# Fitting a nanobody to an Arthrobacter helix-turn-helix protein

The binder covers a mostly helical surface, where exposed hydrophobic side chains lie among charged and polar ones. The target is a Cro/C1-type HTH DNA-binding domain-containing protein from an unclassified Arthrobacter. Nothing here is a binding measurement: structures and outcomes alike come from a predictive model.

Target: MNKEPAQADNSADVEIADRIMHAMIVKGVNLKALSAETDISYSTLRRSLHQTRDDRRSFSIQELCRIAGALNTPASTLLPDDMAVRSAA

Starting nanobody: EVQLVESGGGVVQPGGSLRLSCVASRIIVSISVMAWYRQTPGNQRDWLATITSSGTLFYADSVKGRFTVSRDNAKNTVYLQMNSLRPEDTALYYCRDFLYDYWGQGTLVTVSS

A model of the two together, with the target as the first chain:
Amino acid sequence: MNKEPAQADNSADVEIADRIMHAMIVKGVNLKALSAETDISYSTLRRSLHQTRDDRRSFSIQELCRIAGALNTPASTLLPDDMAVRSAA
Amino acid sequence: EVQLVESGGGVVQPGGSLRLSCVASRIIVSISVMAWYRQTPGNQRDWLATITSSGTLFYADSVKGRFTVSRDNAKNTVYLQMNSLRPEDTALYYCRDFLYDYWGQGTLVTVSS
Repeated sequence: MNKEPAQADNSADVEIADRIMHAMIVKGVNLKALSAETDISYSTLRRSLHQTRDDRRSFSIQELCRIAGALNTPASTLLPDDMAVRSAA
Repeated sequence: EVQLVESGGGVVQPGGSLRLSCVASRIIVSISVMAWYRQTPGNQRDWLATITSSGTLFYADSVKGRFTVSRDNAKNTVYLQMNSLRPEDTALYYCRDFLYDYWGQGTLVTVSS
């Protein structure tokens, strides 16, 4: 049985999804509009943002970049602080 | 099927407080992104507050410091505590499951002398 160190990975995936959804809310972008702008299917986005243990799915780096572009925000704003690139140095 | 039922609205004087409740069925609040909105006649629904599945809280600038979103996972309920209410807070208040785009029917808050 592969015991993932998944609580950290799972927690990060949940927070990334939360940050994406918050940015969507603030910018008035619904899931259909995000799908159209990113060219990621509506069902894929919904599944990736849904936070069940059975459906854990990480966004790829390419997907995160497309989402950040669609939301006109740096990709680092979509990552938890402990995973975000601390590029000030 | 999913239902979101808001309650706790009413008439209150300026400076007063109210706590709104949103009871959910057939979704699990603790793993959902739940948000509160309000709407005045002739306007779009305005976002107010969000509680994420991780418990992270987000607020619109217009209500930050006065409103608090919280949840009781055992009761499958989301709350909006509204303090220091002003006449401009008069509106129909909605809760929303953002991911599945479910909305409640709303609860009316009137702030007047």

Numbering is sequential along each chain, not by an antibody scheme. Initially, the binder's CDR2 loop meets target Asp18 and His22, framework Trp47 rests on target His22, Ile25 and Val26, and CDR3 reaches from target Met21 to Arg46. Each mutant is made from, and compared with, the template: the best design so far.

## T52K/S53N

Q: Does the T52K/S53N mutant show enhanced affinity over the template?

A: No, predicted affinity is diminished. Both original CDR2 residues hydrogen-bond to target Asp18. Lys52 forms a salt bridge instead, but Asn53 makes no steady contact. The binder shifts, gaining bonds to target Ile25 and Asn30 while losing CDR3 packing on Met21 and Arg46.

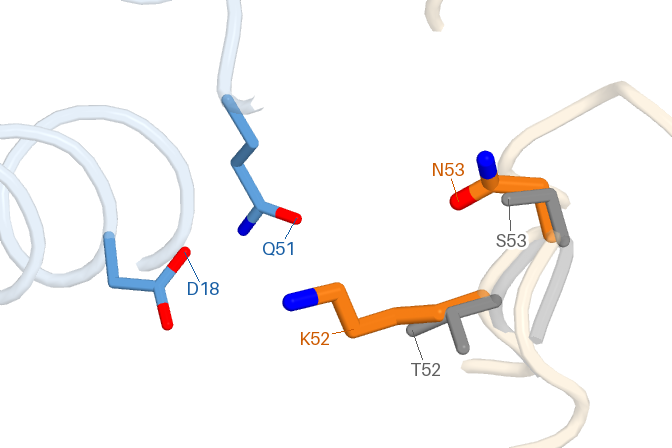
T52K/S53N near target Asp18 and Gln51, with the old binder overlaid on the new pose; old side chains are gray, new ones orange and target residues blue. Throughout, dashed lines are the polar contacts of just the one model drawn; a bond that most other predictions lack is treated as absent in the text.

## V33N/T52K/Y100Q

Q: Briefly: V33N/T52K/Y100Q and binding?

A: The prediction is severe impairment. The original residues touch target Met21, Asp18 and Arg46, respectively. The mutant cannot be placed reliably, perhaps because three footholds change together.

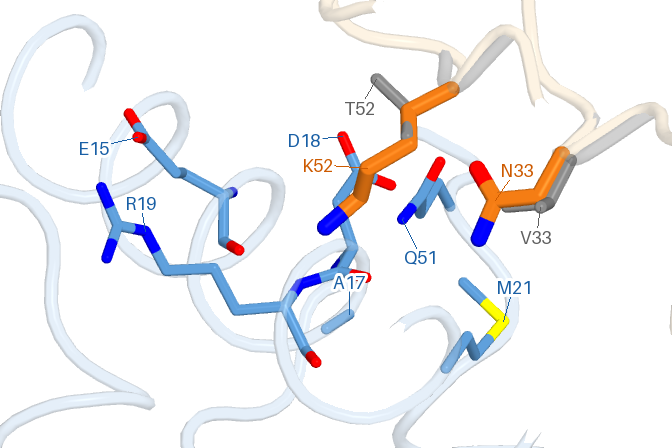
V33N and T52K near target Asp18 and Met21, with the mutant overlaid on the earlier pose.

## I31P/F58Y

Q: Would I31P/F58Y make the binder better?

A: Probably, yes, and it becomes the template. Pro31 in CDR1 only grazes the target, as isoleucine does, and Tyr58 in CDR2 keeps phenylalanine's packing on target His22. These contacts leave the gain unexplained.

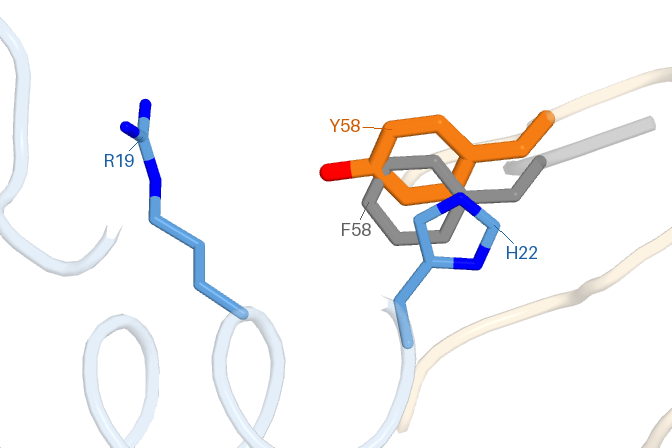
F58Y beside target Arg19 and His22.

## S30L/Y100N

Q: Which way does S30L/Y100N shift affinity?

A: Upward; affinity likely rises, and this is the new template. In CDR3, Tyr100 packs on target Arg46 and hydrogen-bonds to His50; Asn100 bonds to Arg46 instead, its amide oxygen being a natural partner for arginine. In CDR1, Leu30 gives up serine's bond to target Thr52. Binder Thr50 also gains packing on target His22. Neither substitution can be credited alone.

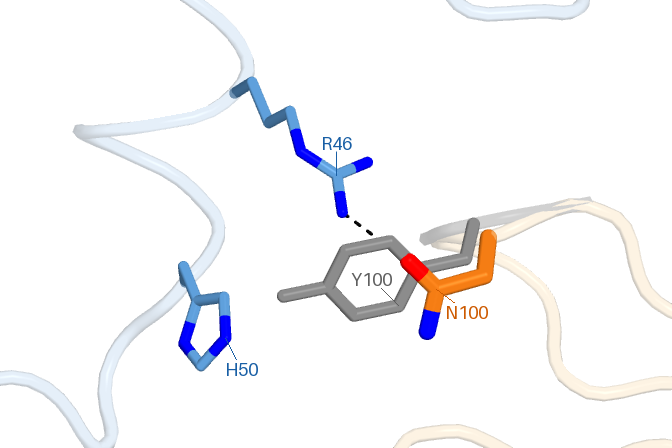
Y100N beside target Arg46 and His50.

## V33T/N100R

Q: Does V33T/N100R enhance affinity over the template?

A: No, modelled affinity falls. Thr33 packs on target Met21 as valine does, but Arg100 loses asparagine's bond to target Arg46, as does the backbone of binder Leu99. Repulsion between the arginines may contribute.

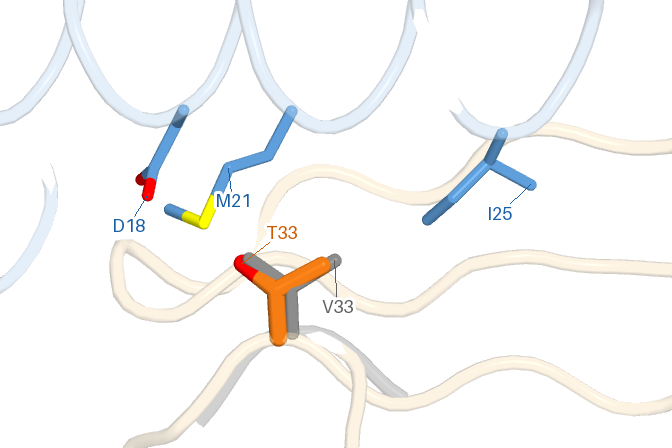
V33T near target Asp18, Met21 and Ile25.

## P31E/S53A

Q: Briefly: what does P31E/S53A do to binding?

A: It is predicted to impair it. Unlike proline, Glu31 engages the target, with a backbone hydrogen bond to His50 and packing on Thr52. However, Ala53 loses serine's bonds to target Asp18 and Gln51, and binder Ala35 and Thr50 lose packing on target Ile25 and His22, respectively.

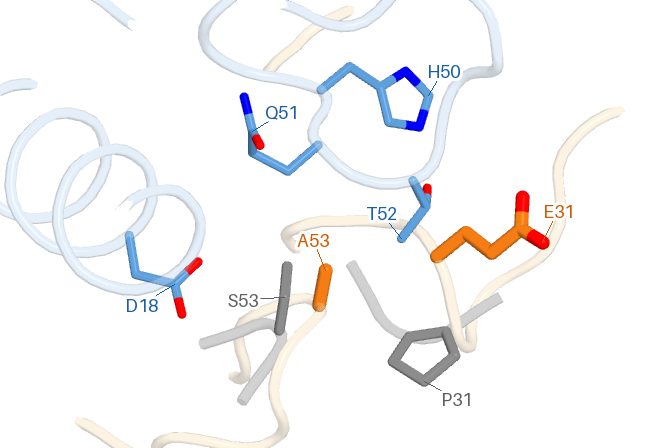
P31E/S53A near target Asp18, His50, Gln51 and Thr52.

## S53N/L99S

Q: Would S53N/L99S improve the binder?

A: Probably not; it looks far worse. Asn53 still bonds to target Asp18, but Ser99 loses leucine's packing on target Leu31 and His50 and its backbone bond to Arg46. Binder Thr52, Ser54 and Asn100 also lose hydrogen bonds. Serine is plausibly too small and polar to anchor CDR3.

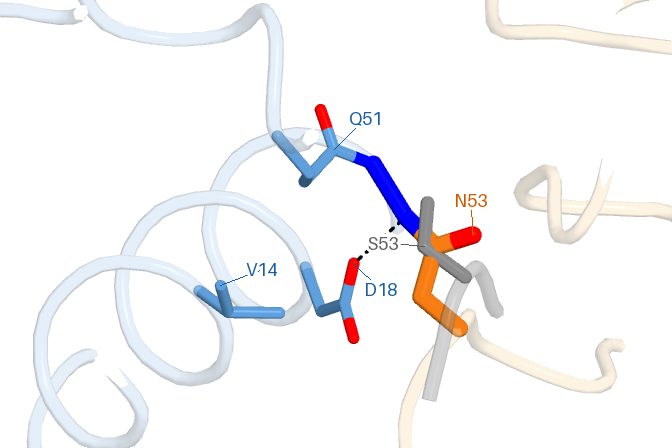
S53N near target Val14, Asp18 and Gln51.

## V33M/S53R/T56N

Q: Predict how V33M/S53R/T56N shifts affinity.

A: Downward; affinity likely drops sharply. Met33 extends valine's packing from target Met21 to Ile25, and Arg53 trades serine's bonds for a salt bridge with Asp18 and bonds to the target backbone. Position 56 contributes little either way. Binder Ala35 and Thr50 lose their hold on target Ile25 and His22, so the longer side chains may disturb the fit.

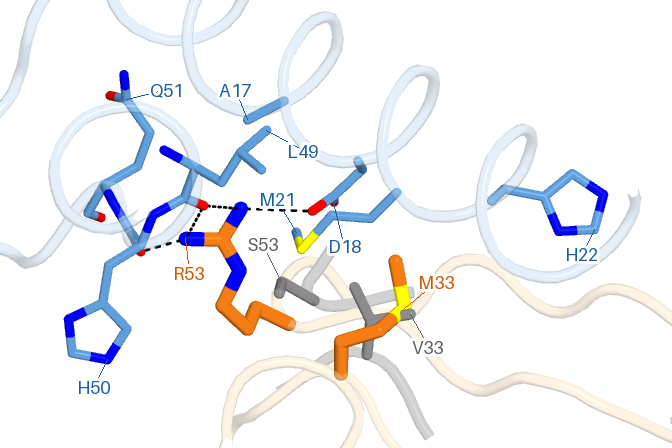
V33M and S53R near target Asp18, Met21, Leu49 and His50.

## P31E/T50I/S53A

Q: Does P31E/T50I/S53A show enhanced affinity over the template?

A: Yes, predicted affinity is enhanced, and all three substitutions enter the template. In CDR2, Ile50 exchanges threonine's hydrogen bond to target His22 for packing on both His22 and Ile25. Glu31 and Ala53 only brush the target, while binder Thr56 gains a bond to target Asp18. Because P31E/S53A alone fares worse on the same template, T50I makes the difference, probably by covering hydrophobic surface.

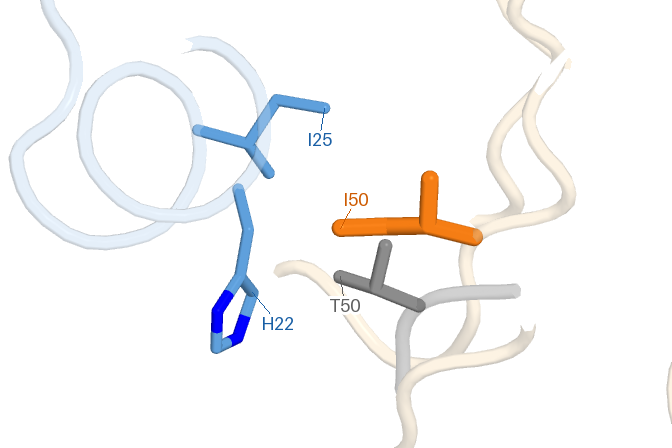
T50I beside target His22 and Ile25.

## Y58P/F98W

Q: Briefly: Y58P/F98W and binding?

A: A large impairment is expected. Trp98 in CDR3 meets the same target Met21, Met24 and Ile25 as phenylalanine. Pro58 keeps tyrosine's contact with target His22 but not Asp18, and binder Ile50, Thr56 and Leu99 each lose a contact. Either the missing aromatic ring or the bulkier tryptophan could be responsible.

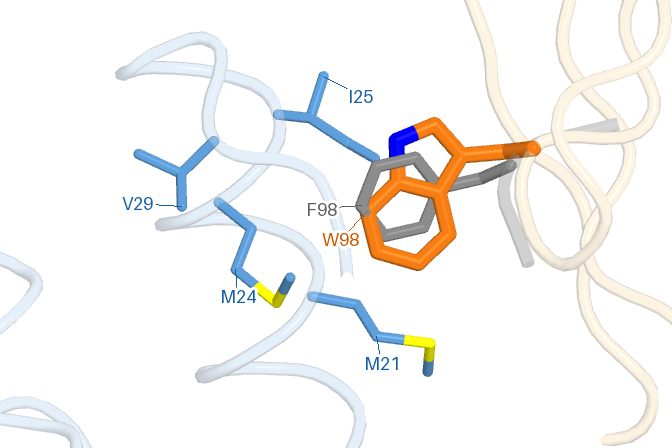
F98W among target Met21, Met24, Ile25 and Val29.

## L57K/Y58E

Q: Would L57K/Y58E make the binder better?

A: Probably not; it looks much worse. Position 57 stays clear of the target. Glu58 hydrogen-bonds to target His22 but loses tyrosine's packing there and on Asp18, whose negative charge may repel it. Binder Leu99 also loses its backbone bond to target Arg46.

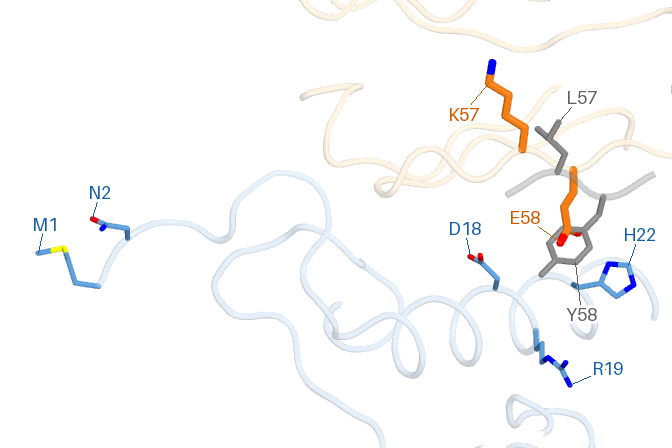
L57K/Y58E near target Asp18, Arg19 and His22.

## A53G/L57S/Y58W

Q: In which direction does A53G/L57S/Y58W move affinity?

A: Downward; affinity likely drops. Gly53 gains a backbone bond to target Gln51, position 57 remains unengaged, and Trp58 adds target Arg19 to tyrosine's partners. The contacts do not explain the decline, though glycine may loosen CDR2.

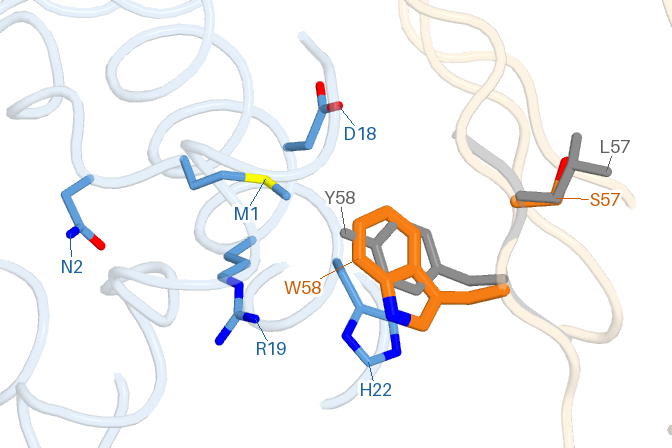
L57S and Y58W near target Asp18, Arg19 and His22.

## L30F/I50S/Y58R

Q: Does L30F/I50S/Y58R enhance affinity?

A: No, computed affinity is greatly diminished. Position 30 stays peripheral, and Ser50 gives up isoleucine's packing on target His22 and Ile25. Arg58 still packs on His22 and forms a salt bridge with target Asp18, but lies near the like-charged Arg19. Lost packing and repulsion plausibly outweigh the bridge.

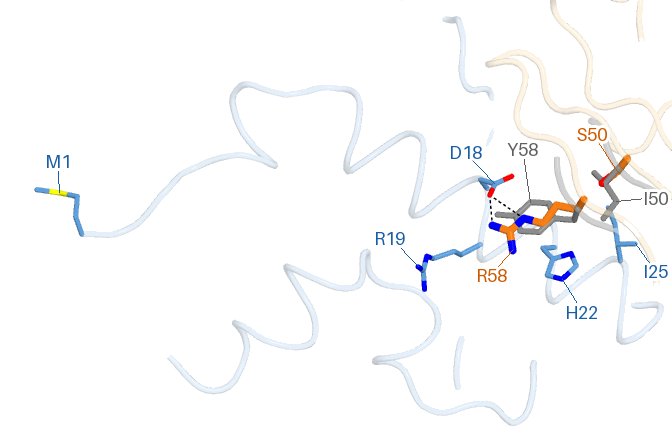
I50S and Y58R near target Asp18, Arg19, His22 and Ile25.

## I50T/Y58F

Q: Briefly: how does I50T/Y58F affect binding?

A: The model says it impairs it. Both positions revert to their starting residues. Phe58 keeps tyrosine's packing on target Asp18 and His22, whereas Thr50 retains Ile25 but loses His22. This fits the earlier evidence for isoleucine, although tyrosine's hydroxyl may matter too.

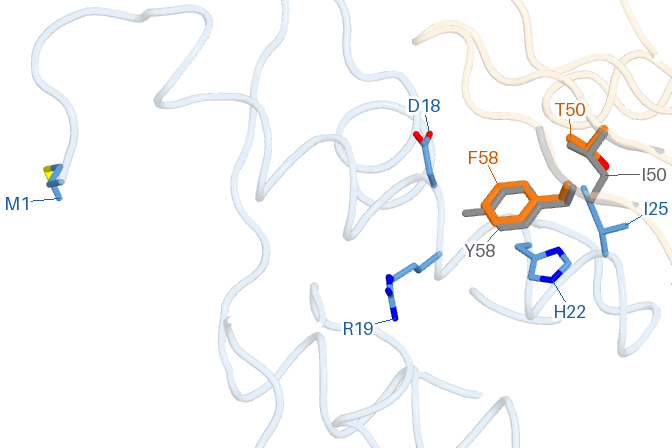
I50T/Y58F near target Asp18, His22 and Ile25.

## S54K/L57N

Q: Would S54K/L57N improve the binder?

A: Probably not; it looks worse. Ser54 hydrogen-bonds to target Asp18, whereas Lys54 holds it through the backbone and reaches toward target Ser11, Val14 and Glu15. Position 57 stays out of contact. The binder shifts and its Thr56 releases Asp18, suggesting that a short side chain fits better at 54.

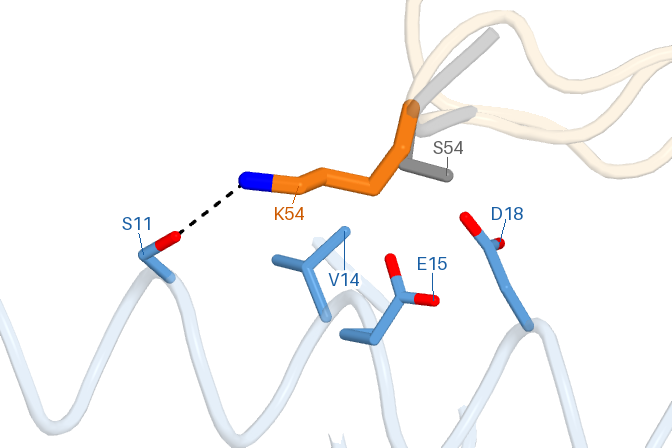
S54K near target Ser11, Val14, Glu15 and Asp18, with the old binder overlaid on the new pose.

## A35V/Y58G/L99I

Q: Predict the effect of A35V/Y58G/L99I on affinity.

A: Affinity likely drops steeply. Val35 in CDR1 packs on target Ile25, which alanine only skims, but Gly58 loses tyrosine's packing on target Asp18 and His22. Ile99 packs on target Met21, Leu31 and Arg46, yet loses leucine's contacts with Leu49 and His50 and its backbone bond to Arg46. The binder also shifts, and no single cause can be isolated.

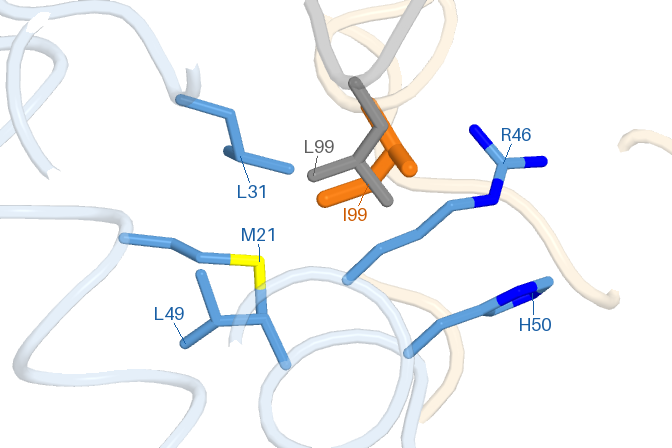
L99I among target Met21, Leu31, Arg46, Leu49 and His50.

## T56I/L57W/Y58P

Q: Does T56I/L57W/Y58P show enhanced affinity over the template?

A: No, predicted affinity is far lower. Ile56 loses threonine's hydrogen bond to target Asp18, and Pro58 only grazes target His22. Trp57, unlike leucine, packs on Asp18, Arg19 and His22, but a ring here apparently cannot make up for the losses on either side.

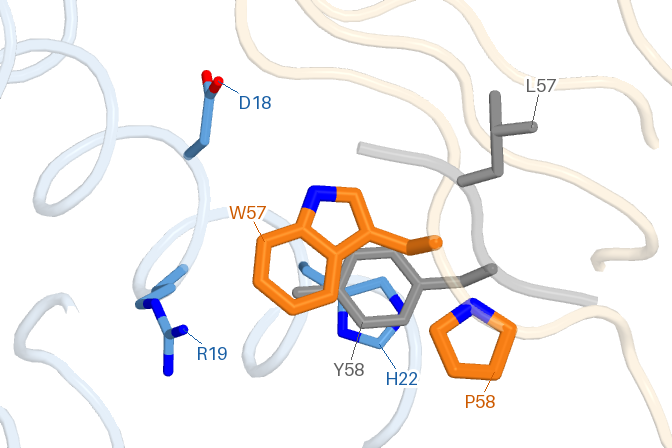
L57W and Y58P near target Asp18, Arg19 and His22, with the old binder overlaid on the new pose.

## What this target wants

The best design is the template produced by P31E/T50I/S53A. It carries S30L, I31E, T50I, S53A, F58Y and Y100N relative to the start, and is predicted to be far better, with a confidently modelled interface.

Final nanobody: EVQLVESGGGVVQPGGSLRLSCVASRIIVLESVMAWYRQTPGNQRDWLAIITASGTLYYADSVKGRFTVSRDNAKNTVYLQMNSLRPEDTALYYCRDFLNDYWGQGTLVTVSS

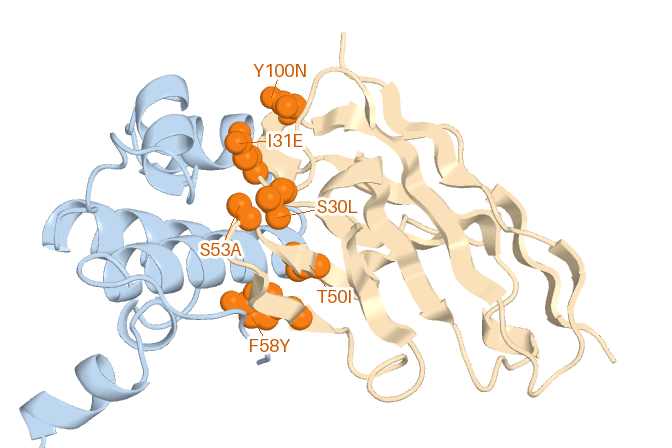
The final complex, with the target pale blue, the binder pale orange and side chains that differ from the start as orange spheres.

The predictions favor hydrophobic cover for target Met21, His22, Met24 and Ile25, supplied by binder Val33, Trp47, Ile50 and Phe98, with the clearest evidence for Ile50. They favor an aromatic ring at binder position 58, tyrosine in the best design, and leucine at 99 to reach target Leu31, Leu49 and His50. The preferred polar partners are small and neutral: binder Thr52, Ser54 and Thr56 for target Asp18, and Asn100 for target Arg46.

The predictions disfavor lysine or arginine around target Asp18, even when a salt bridge forms, as well as arginine facing target Arg46, serine at binder positions 50 or 99, and loss of the aromatic ring at 58. Because these substitutions all come in combinations, the individual preferences remain inferences.